# Shaping a minibinder against a bacterial DUF433 domain-containing protein

The binder covers a mixed surface on this bacterial DUF433 domain-containing protein: a helical stretch of leucine, valine and tyrosine near the C-terminus, a patch around a tryptophan, and loops rich in basic residues. It is an 85-residue minibinder with three helices and a trailing loop.

Target sequence: MERTKVKQRHPLIVKRRDICGGRPTIAGTRIKVSQIVLEYEHLGWTPDEIVRAHPHLTLSQIHAALAYYYDHPEEINEEMRESEELVESLKGEYAKRPTAEAV

Starting binder: MAEEYTEEEAEEIAEEYADDFLEFLRRAIGNPDLEYDEEDIAEAKRIMNMLVKSGVSPEEAFFRLLIYFYDMYDGGGSAFAPEEQ

Predicted complex (target, then binder):
Amino acid sequence: MERTKVKQRHPLIVKRRDICGGRPTIAGTRIKVSQIVLEYEHLGWTPDEIVRAHPHLTLSQIHAALAYYYDHPEEINEEMRESEELVESLKGEYAKRPTAEAV
Amino acid sequence: MAEEYTEEEAEEIAEEYADDFLEFLRRAIGNPDLEYDEEDIAEAKRIMNMLVKSGVSPEEAFFRLLIYFYDMYDGGGSAFAPEEQ
Repeated sequence: MERTKVKQRHPLIVKRRDICGGRPTIAGTRIKVSQIVLEYEHLGWTPDEIVRAHPHLTLSQIHAALAYYYDHPEEINEEMRESEELVESLKGEYAKRPTAEAV
Repeated sequence: MAEEYTEEEAEEIAEEYADDFLEFLRRAIGNPDLEYDEEDIAEAKRIMNMLVKSGVSPEEAFFRLLIYFYDMYDGGGSAFAPEEQ
């Protein structure tokens, strides 16, 4: 069962049960890999633009998150799909909120 | 043709949506006493500004930020994260 090489793991990506429900995050932060993937793949931000939004991240950390995604695309895509379902739910709740009235 | 928000316009939109955002998030989570870390607030403003500058509509940007913080506080956001360790 020998098939993984330790020096090719993702040392900058961690799964801690007490952070974001154990989802993959950048070590030392609370930023999910799926957040970086959203910004890079769907919003089209460059790594430099991502750093402007998250100035405490290094380019190395951003690329590490992307590398994790490309090795685990099904895991991260499922997380993003769950987030989209939550967005739809929140949009429904927001549309039901009281608006300002002329009463 | 090319409709872009200036940095000042993006900041004004982010500030306007910040009030609605916090109020809605507290109701959605069911926690009227929800508190943000100052770092989280500053990061939210930066992300909102970048979203608006990138041409994302303010409504879409609002919900993208909602998910960002909803996941963070649901799974141990900065208000619960031990910075000391």

Structures and outcomes are computed rather than measured, with each change in binding reflecting how a structure prediction model rates the interface.

At the start, the binder's helix 2 lies against target W45, A53 and H54, while helix 3 runs along target L86, V87, L90 and Y94. Each mutant is compared with the parent sequence, the best design so far. Residues belong to the binder unless marked as the target's.

## L51N, S54H and E84L

With L51N, S54H and E84L, predicted binding comes out stronger than for the parent sequence. In helix 2, S54 hydrogen-bonds to target W45, whereas histidine packs against that ring and reaches target E49 for a hydrogen bond, a plausible source of the gain. N51 keeps the leucine's contact with target W45, and tail position 84 makes no steady contact either way. All three substitutions carry forward.

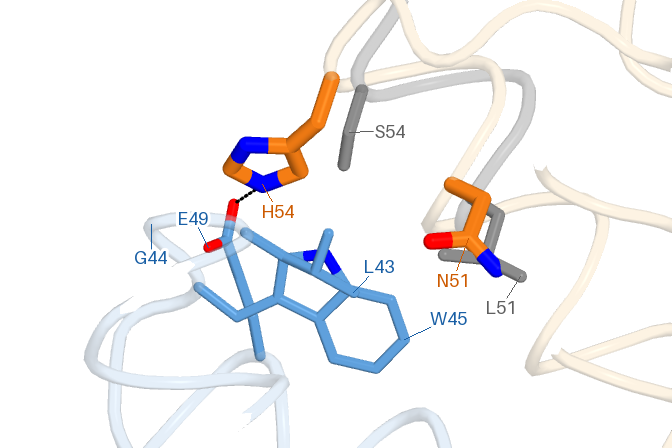
S54H and L51N beside target W45 and E49, with old side chains gray, new ones orange and target residues blue. Each close-up shows one of several predicted models, with close polar atoms joined by dashes; only those that persist from model to model count as bonds in the text.

## H54Y, L66Y and I67L

The predicted call on H54Y, L66Y and I67L is reduced binding. Y54 keeps the histidine's partners and adds the backbone of target G44. In helix 3, Y66 still meets target L90, and L67 adds target S83 to L86 and V87. M72 loses a backbone hydrogen bond to target R30, so the new shapes may shift the helix. The parent sequence stays.

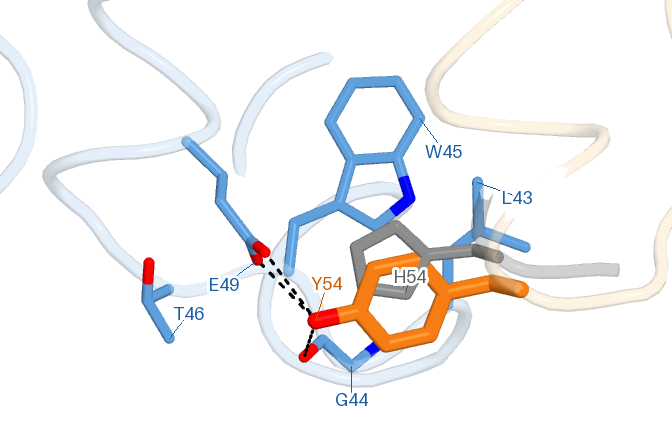
H54Y beside target G44, W45 and E49.

## R46Y and M50K

The complex bearing R46Y and M50K is likely far looser than the parent's, and the model cannot place the binder reliably. R46 normally hydrogen-bonds to the backbone of target A53 and lies against target P55, while M50 rests on target W45 and E49. Losing the arginine's reach or putting a charge on that packed surface could each unseat helix 2. Both are dropped.

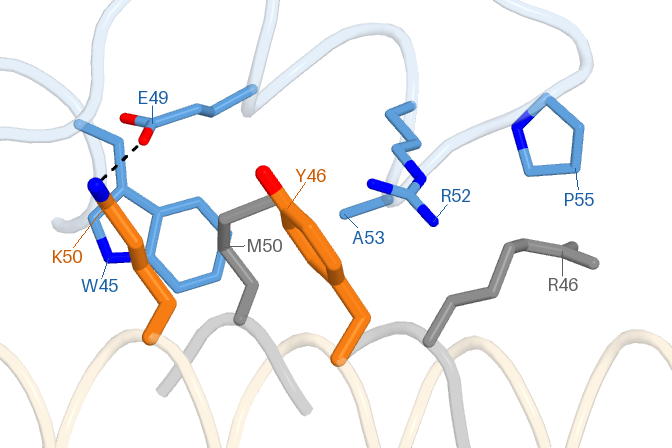
R46Y and M50K near target W45, E49, A53 and P55.

## R46G, N51F and Y68F

From what the model says, R46G, N51F and Y68F likely diminish binding. Glycine gives up the arginine's hydrogen bond, only grazes target R52 and A53, and may destabilize helix 2. F51 adds target L43 to W45, and F68 retains the tyrosine's contacts with target I31, Q35 and H54. I suspect position 46 most, and the mutant is set aside.

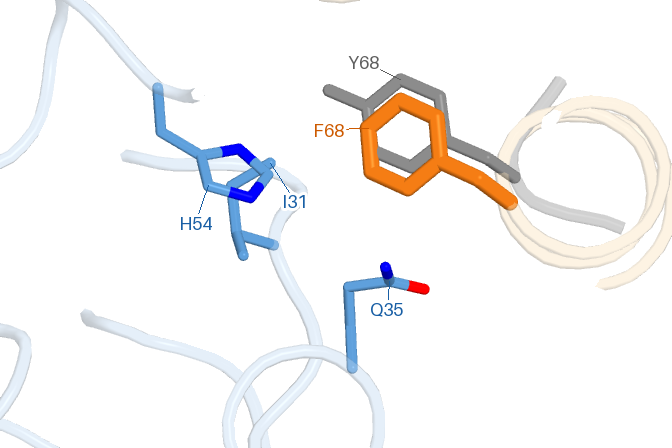
Y68F among target I31, Q35 and H54.

## E43L, F63R and D71S

With E43L, F63R and D71S, predicted binding is far weaker, and no dependable docking emerges. Three interactions are at stake: the hydrogen bond from E43 to target H54, the packing of F63 on target K91 and Y94, and the salt bridge from D71 to target K32. Arginine at 63 would also bring like charges together. The blame cannot be divided, and the parent sequence stands.

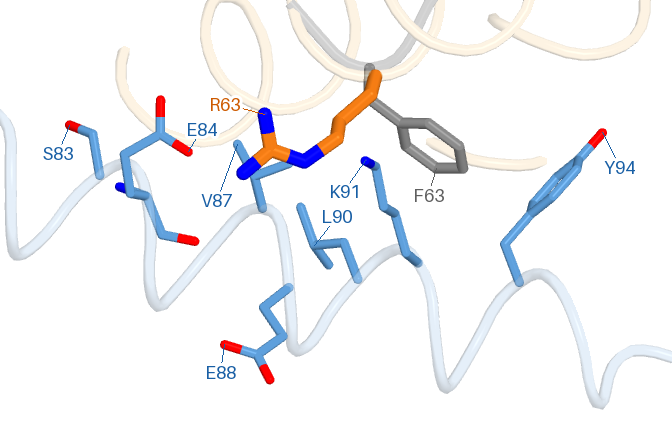
F63R, laid onto the earlier design's pose, near target V87, L90, K91 and Y94.

## F21Y, H54S and R64K

For F21Y, H54S and R64K, the prediction is reduced binding. Serine regains its hydrogen bond to target W45 but lets go of target E49. R64 packs on target L43 and pairs with target E84, whereas lysine only brushes target L38. Position 21 stays out of steady contact. Either loss could matter, and nothing is kept.

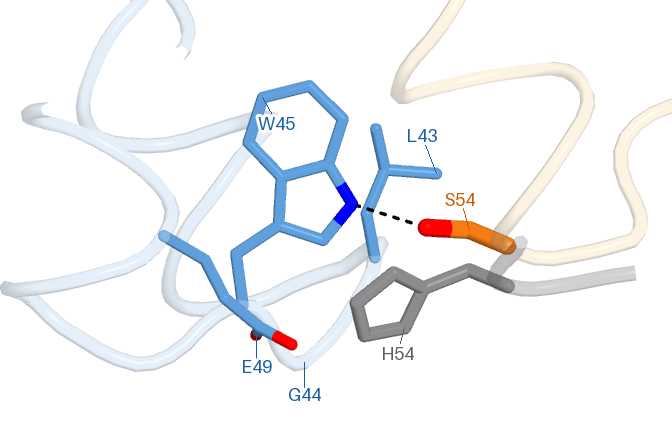
H54S beside target W45 and E49.

## D37A and R64L

The complex with D37A and R64L is likely tighter. L64 forfeits the salt bridge to target E84 but stays on target L43, suggesting that nonpolar packing serves this spot well. Loop position 37 has no steady contact before or after, though nearby D40 gains a salt bridge to target R30. This becomes the parent sequence.

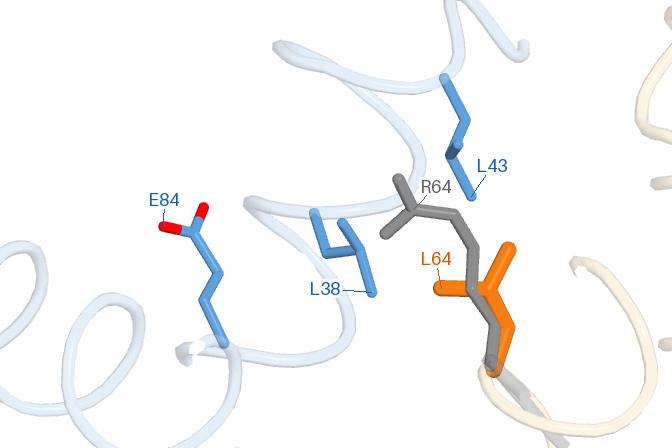
R64L near target L38, L43 and E84.

## I47M and Y68H

According to the model, I47M and Y68H likely enhance binding. Methionine, like isoleucine, packs on target H54, while the smaller ring at 68 leaves that histidine and keeps target Q35. A flexible side chain and less bulk may let helices 2 and 3 settle more comfortably here. Both carry forward.

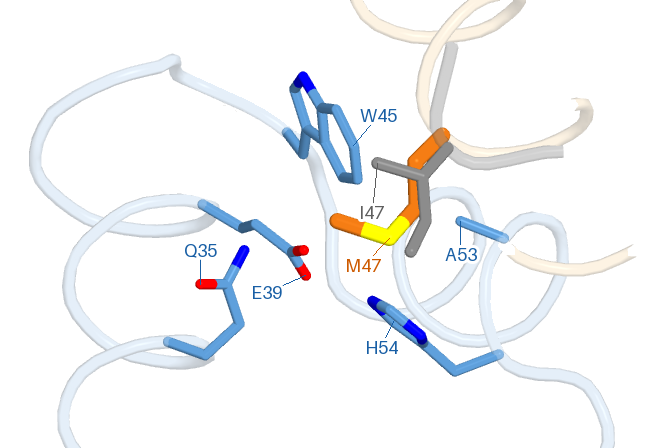
I47M near target W45, A53 and H54.

## L22F and M72I

With L22F and M72I, predicted binding comes out stronger. Position 22 in helix 1 never steadily touches the target, and I72 packs on target R30 as methionine does. The contacts do not explain the gain, but both substitutions join the parent sequence.

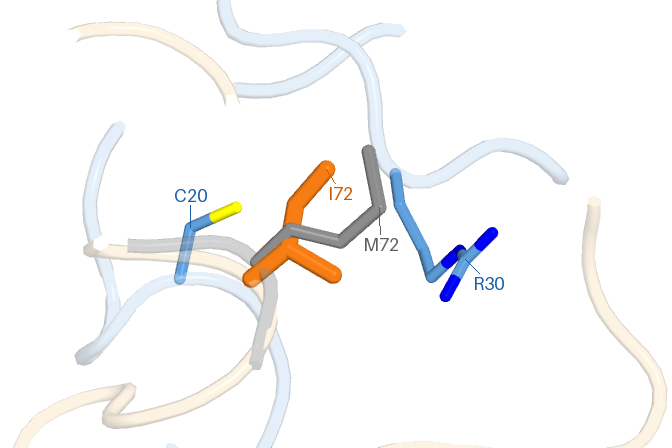
M72I beside target C20 and R30.

## H54L, F63Y and F80L

The predicted call on H54L, F63Y and F80L is essentially no change. L54 keeps target W45 but loses E49, Y63 keeps target V87 and K91 but loses Y94, and position 80 gives up faint contacts with target D18 and R30. New packing by L66 and Y70 may compensate. The parent sequence is retained.

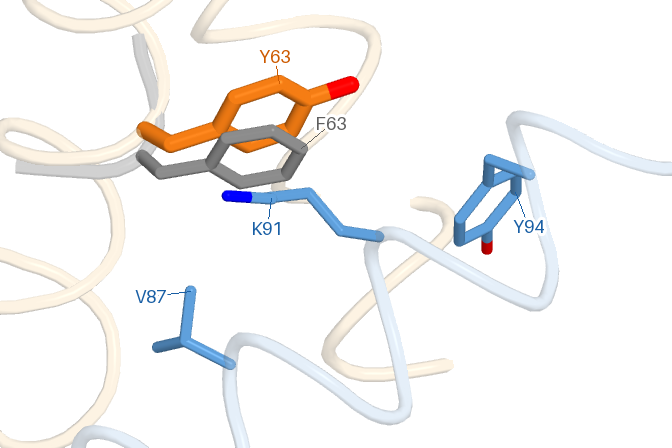
F63Y near target V87, K91 and Y94.

## Y17W, L64K and D71Q

The complex bearing Y17W, L64K and D71Q is likely looser. Glutamine trades the aspartate's salt bridges with target R23 and K32 for hydrogen bonds to target K32 and S83, probably a poor exchange in so basic a pocket. K64 holds target L43 but loses L38, and W17 loses a glancing contact with target Y94. None is adopted.

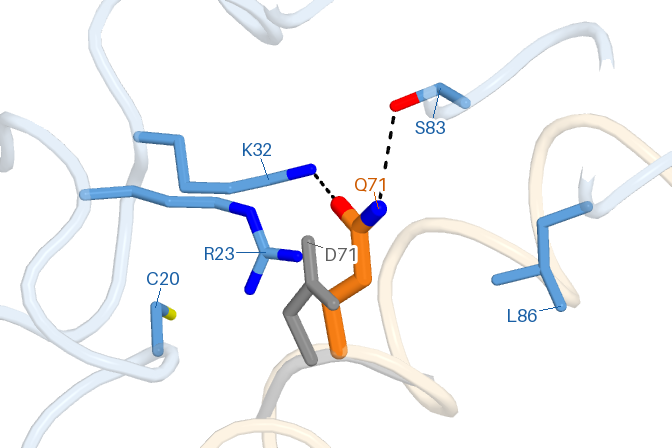
D71Q among target C20, R23, K32 and S83.

## H68Y and A81L

The model suggests that H68Y and A81L diminish binding. Restored tyrosine reaches target I31 and H54 as well as Q35, yet I67 loses a backbone hydrogen bond to target K32. In the tail, L81 now skims target G28. This fits a preference for the smaller ring at 68 without proving it, and histidine stays.

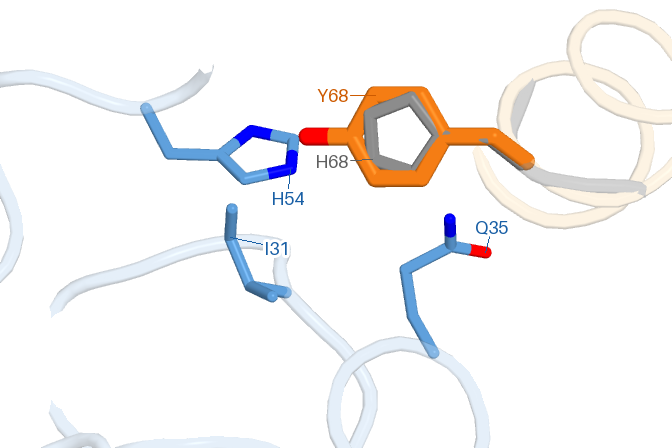
H68Y among target I31, Q35 and H54.

## R27D and E83D

With R27D and E83D, predicted binding is about equal to the parent's. In helix 1, aspartate replaces a like-charge approach to target R97 with a salt bridge, while position 83 remains without steady contact. The pairing looks sensible but brings no evident net gain, so neither is kept.

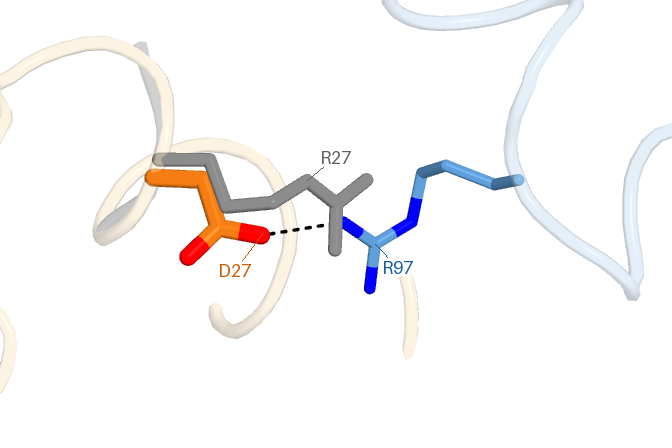
R27D beside target R97.

## L64T and L84A

For L64T and L84A, the call is weaker predicted binding. Leucine at 64 spans target L38 and L43, but the shorter, more polar threonine reaches only the latter. Position 84 has no steady contact in either form, making lost packing at 64 the likelier cause. Both leucines stay.

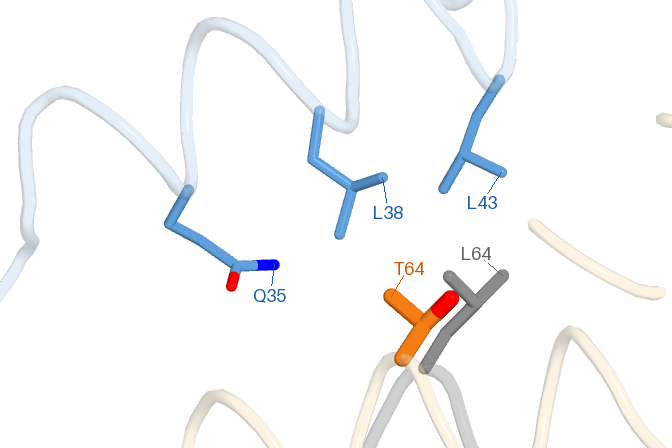
L64T near target Q35, L38 and L43.

## M1G, F21M and R27E

The complex with M1G, F21M and R27E is likely tighter. E27 forms a salt bridge with target R97, which arginine only grazes, and positions 1 and 21 make no steady contact. Elsewhere, K53 pairs with target E49 and E60 with target K91. Since the D27 mutant bridges to the same arginine without benefit, glutamate's extra length or the accompanying substitutions may matter. All three carry forward.

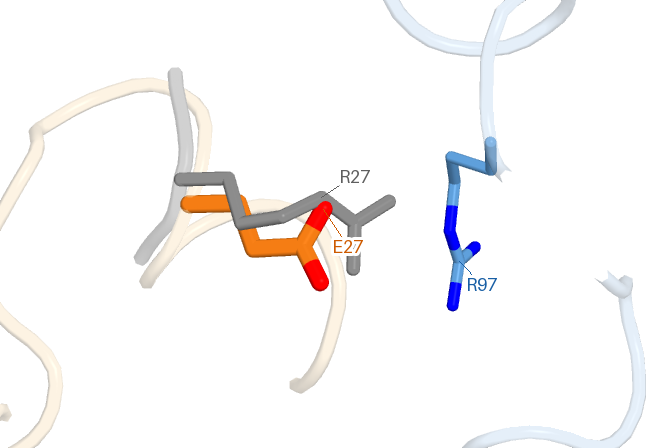
R27E beside target R97.

## G75D and G77A

From what the model says, G75D and G77A likely have no effect on binding. These tail glycines make backbone hydrogen bonds, G75 to target C20 and G21, and G77 to target D18. Their replacements lose steady contact, suggesting that this attachment contributes little. The parent sequence is unchanged.

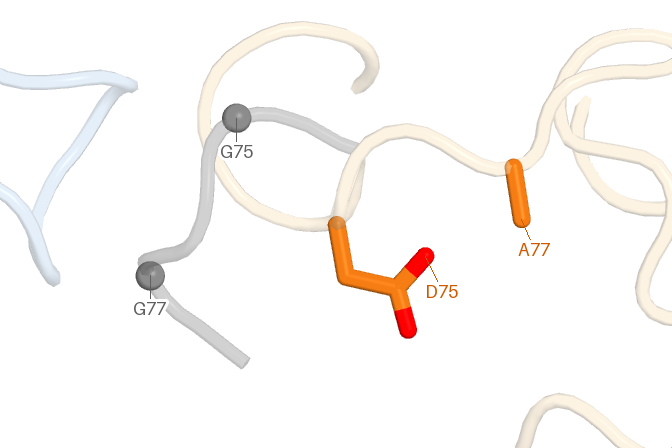
G75D and G77A, with the old binder laid onto the new pose and no target residue close enough to draw.

## F62Y, L64F and Y73P

With F62Y, L64F and Y73P, predicted binding comes out weaker. Y62 still packs on target Y94, F64 touches target L38 as well as L43, and position 73 only grazes target R30 either way. Proline probably distorts the end of helix 3, since D71 loses packing on target K32, and I72 and D40 both let go of target R30. The mutant is discarded.

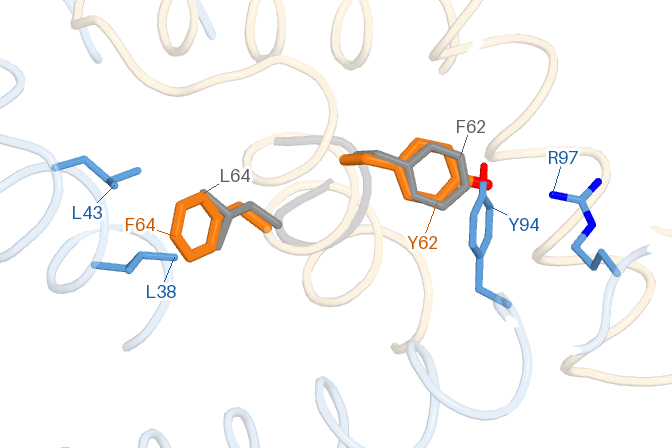
L64F and F62Y near target L38, L43, Y94 and R97.

## What this target wants from a binder

The best design is the mutant that adds M1G, F21M and R27E. It also carries L22F, D37A, I47M, L51N, S54H, R64L, Y68H, M72I and E84L. Its predicted binding is far better than the starting design's, with a confidently modelled interface.

Final binder: GAEEYTEEEAEEIAEEYADDMFEFLREAIGNPDLEYAEEDIAEAKRMMNMNVKHGVSPEEAFFLLLIHFYDIYDGGGSAFAPELQ

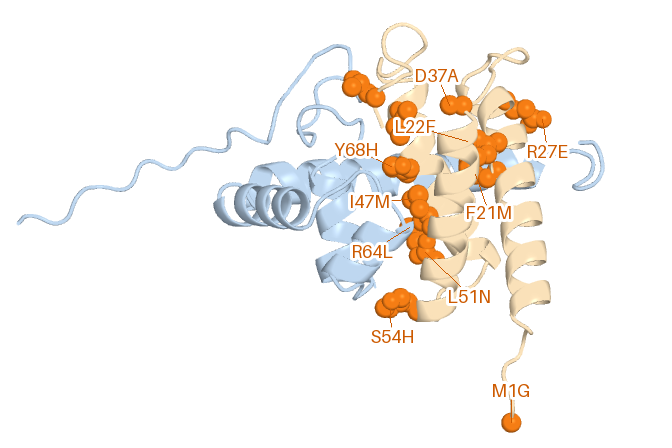
The whole final complex, with the target pale blue, the binder pale orange and side chains that differ from the start as orange spheres.

Because every mutant combines substitutions, individual preferences are inferences. The predictions favor a nonpolar face on helix 3, with F62, F63, L66, I67 and Y70 covering the target's stretch from L86 to Y94, joined by F24 from helix 1. They favor leucine at 64 against target L43, a compact histidine at 68 by target Q35, and aspartate at 71 between target R23 and K32.

On helix 2, they favor R46 reaching the backbone of target A53, M47 and E43 against target H54, and M50 on target W45. Histidine at 54 both packs and hydrogen-bonds, although a mutant with leucine there holds level. Acidic residues at 27, 40 and 60 complement target R97, R30 and K91.

The predictions argue against removing R46 or the charge at 71, putting positive charges at 50, 63 or 64, and placing proline in helix 3. Extra contacts from a larger ring do not by themselves signal a better design.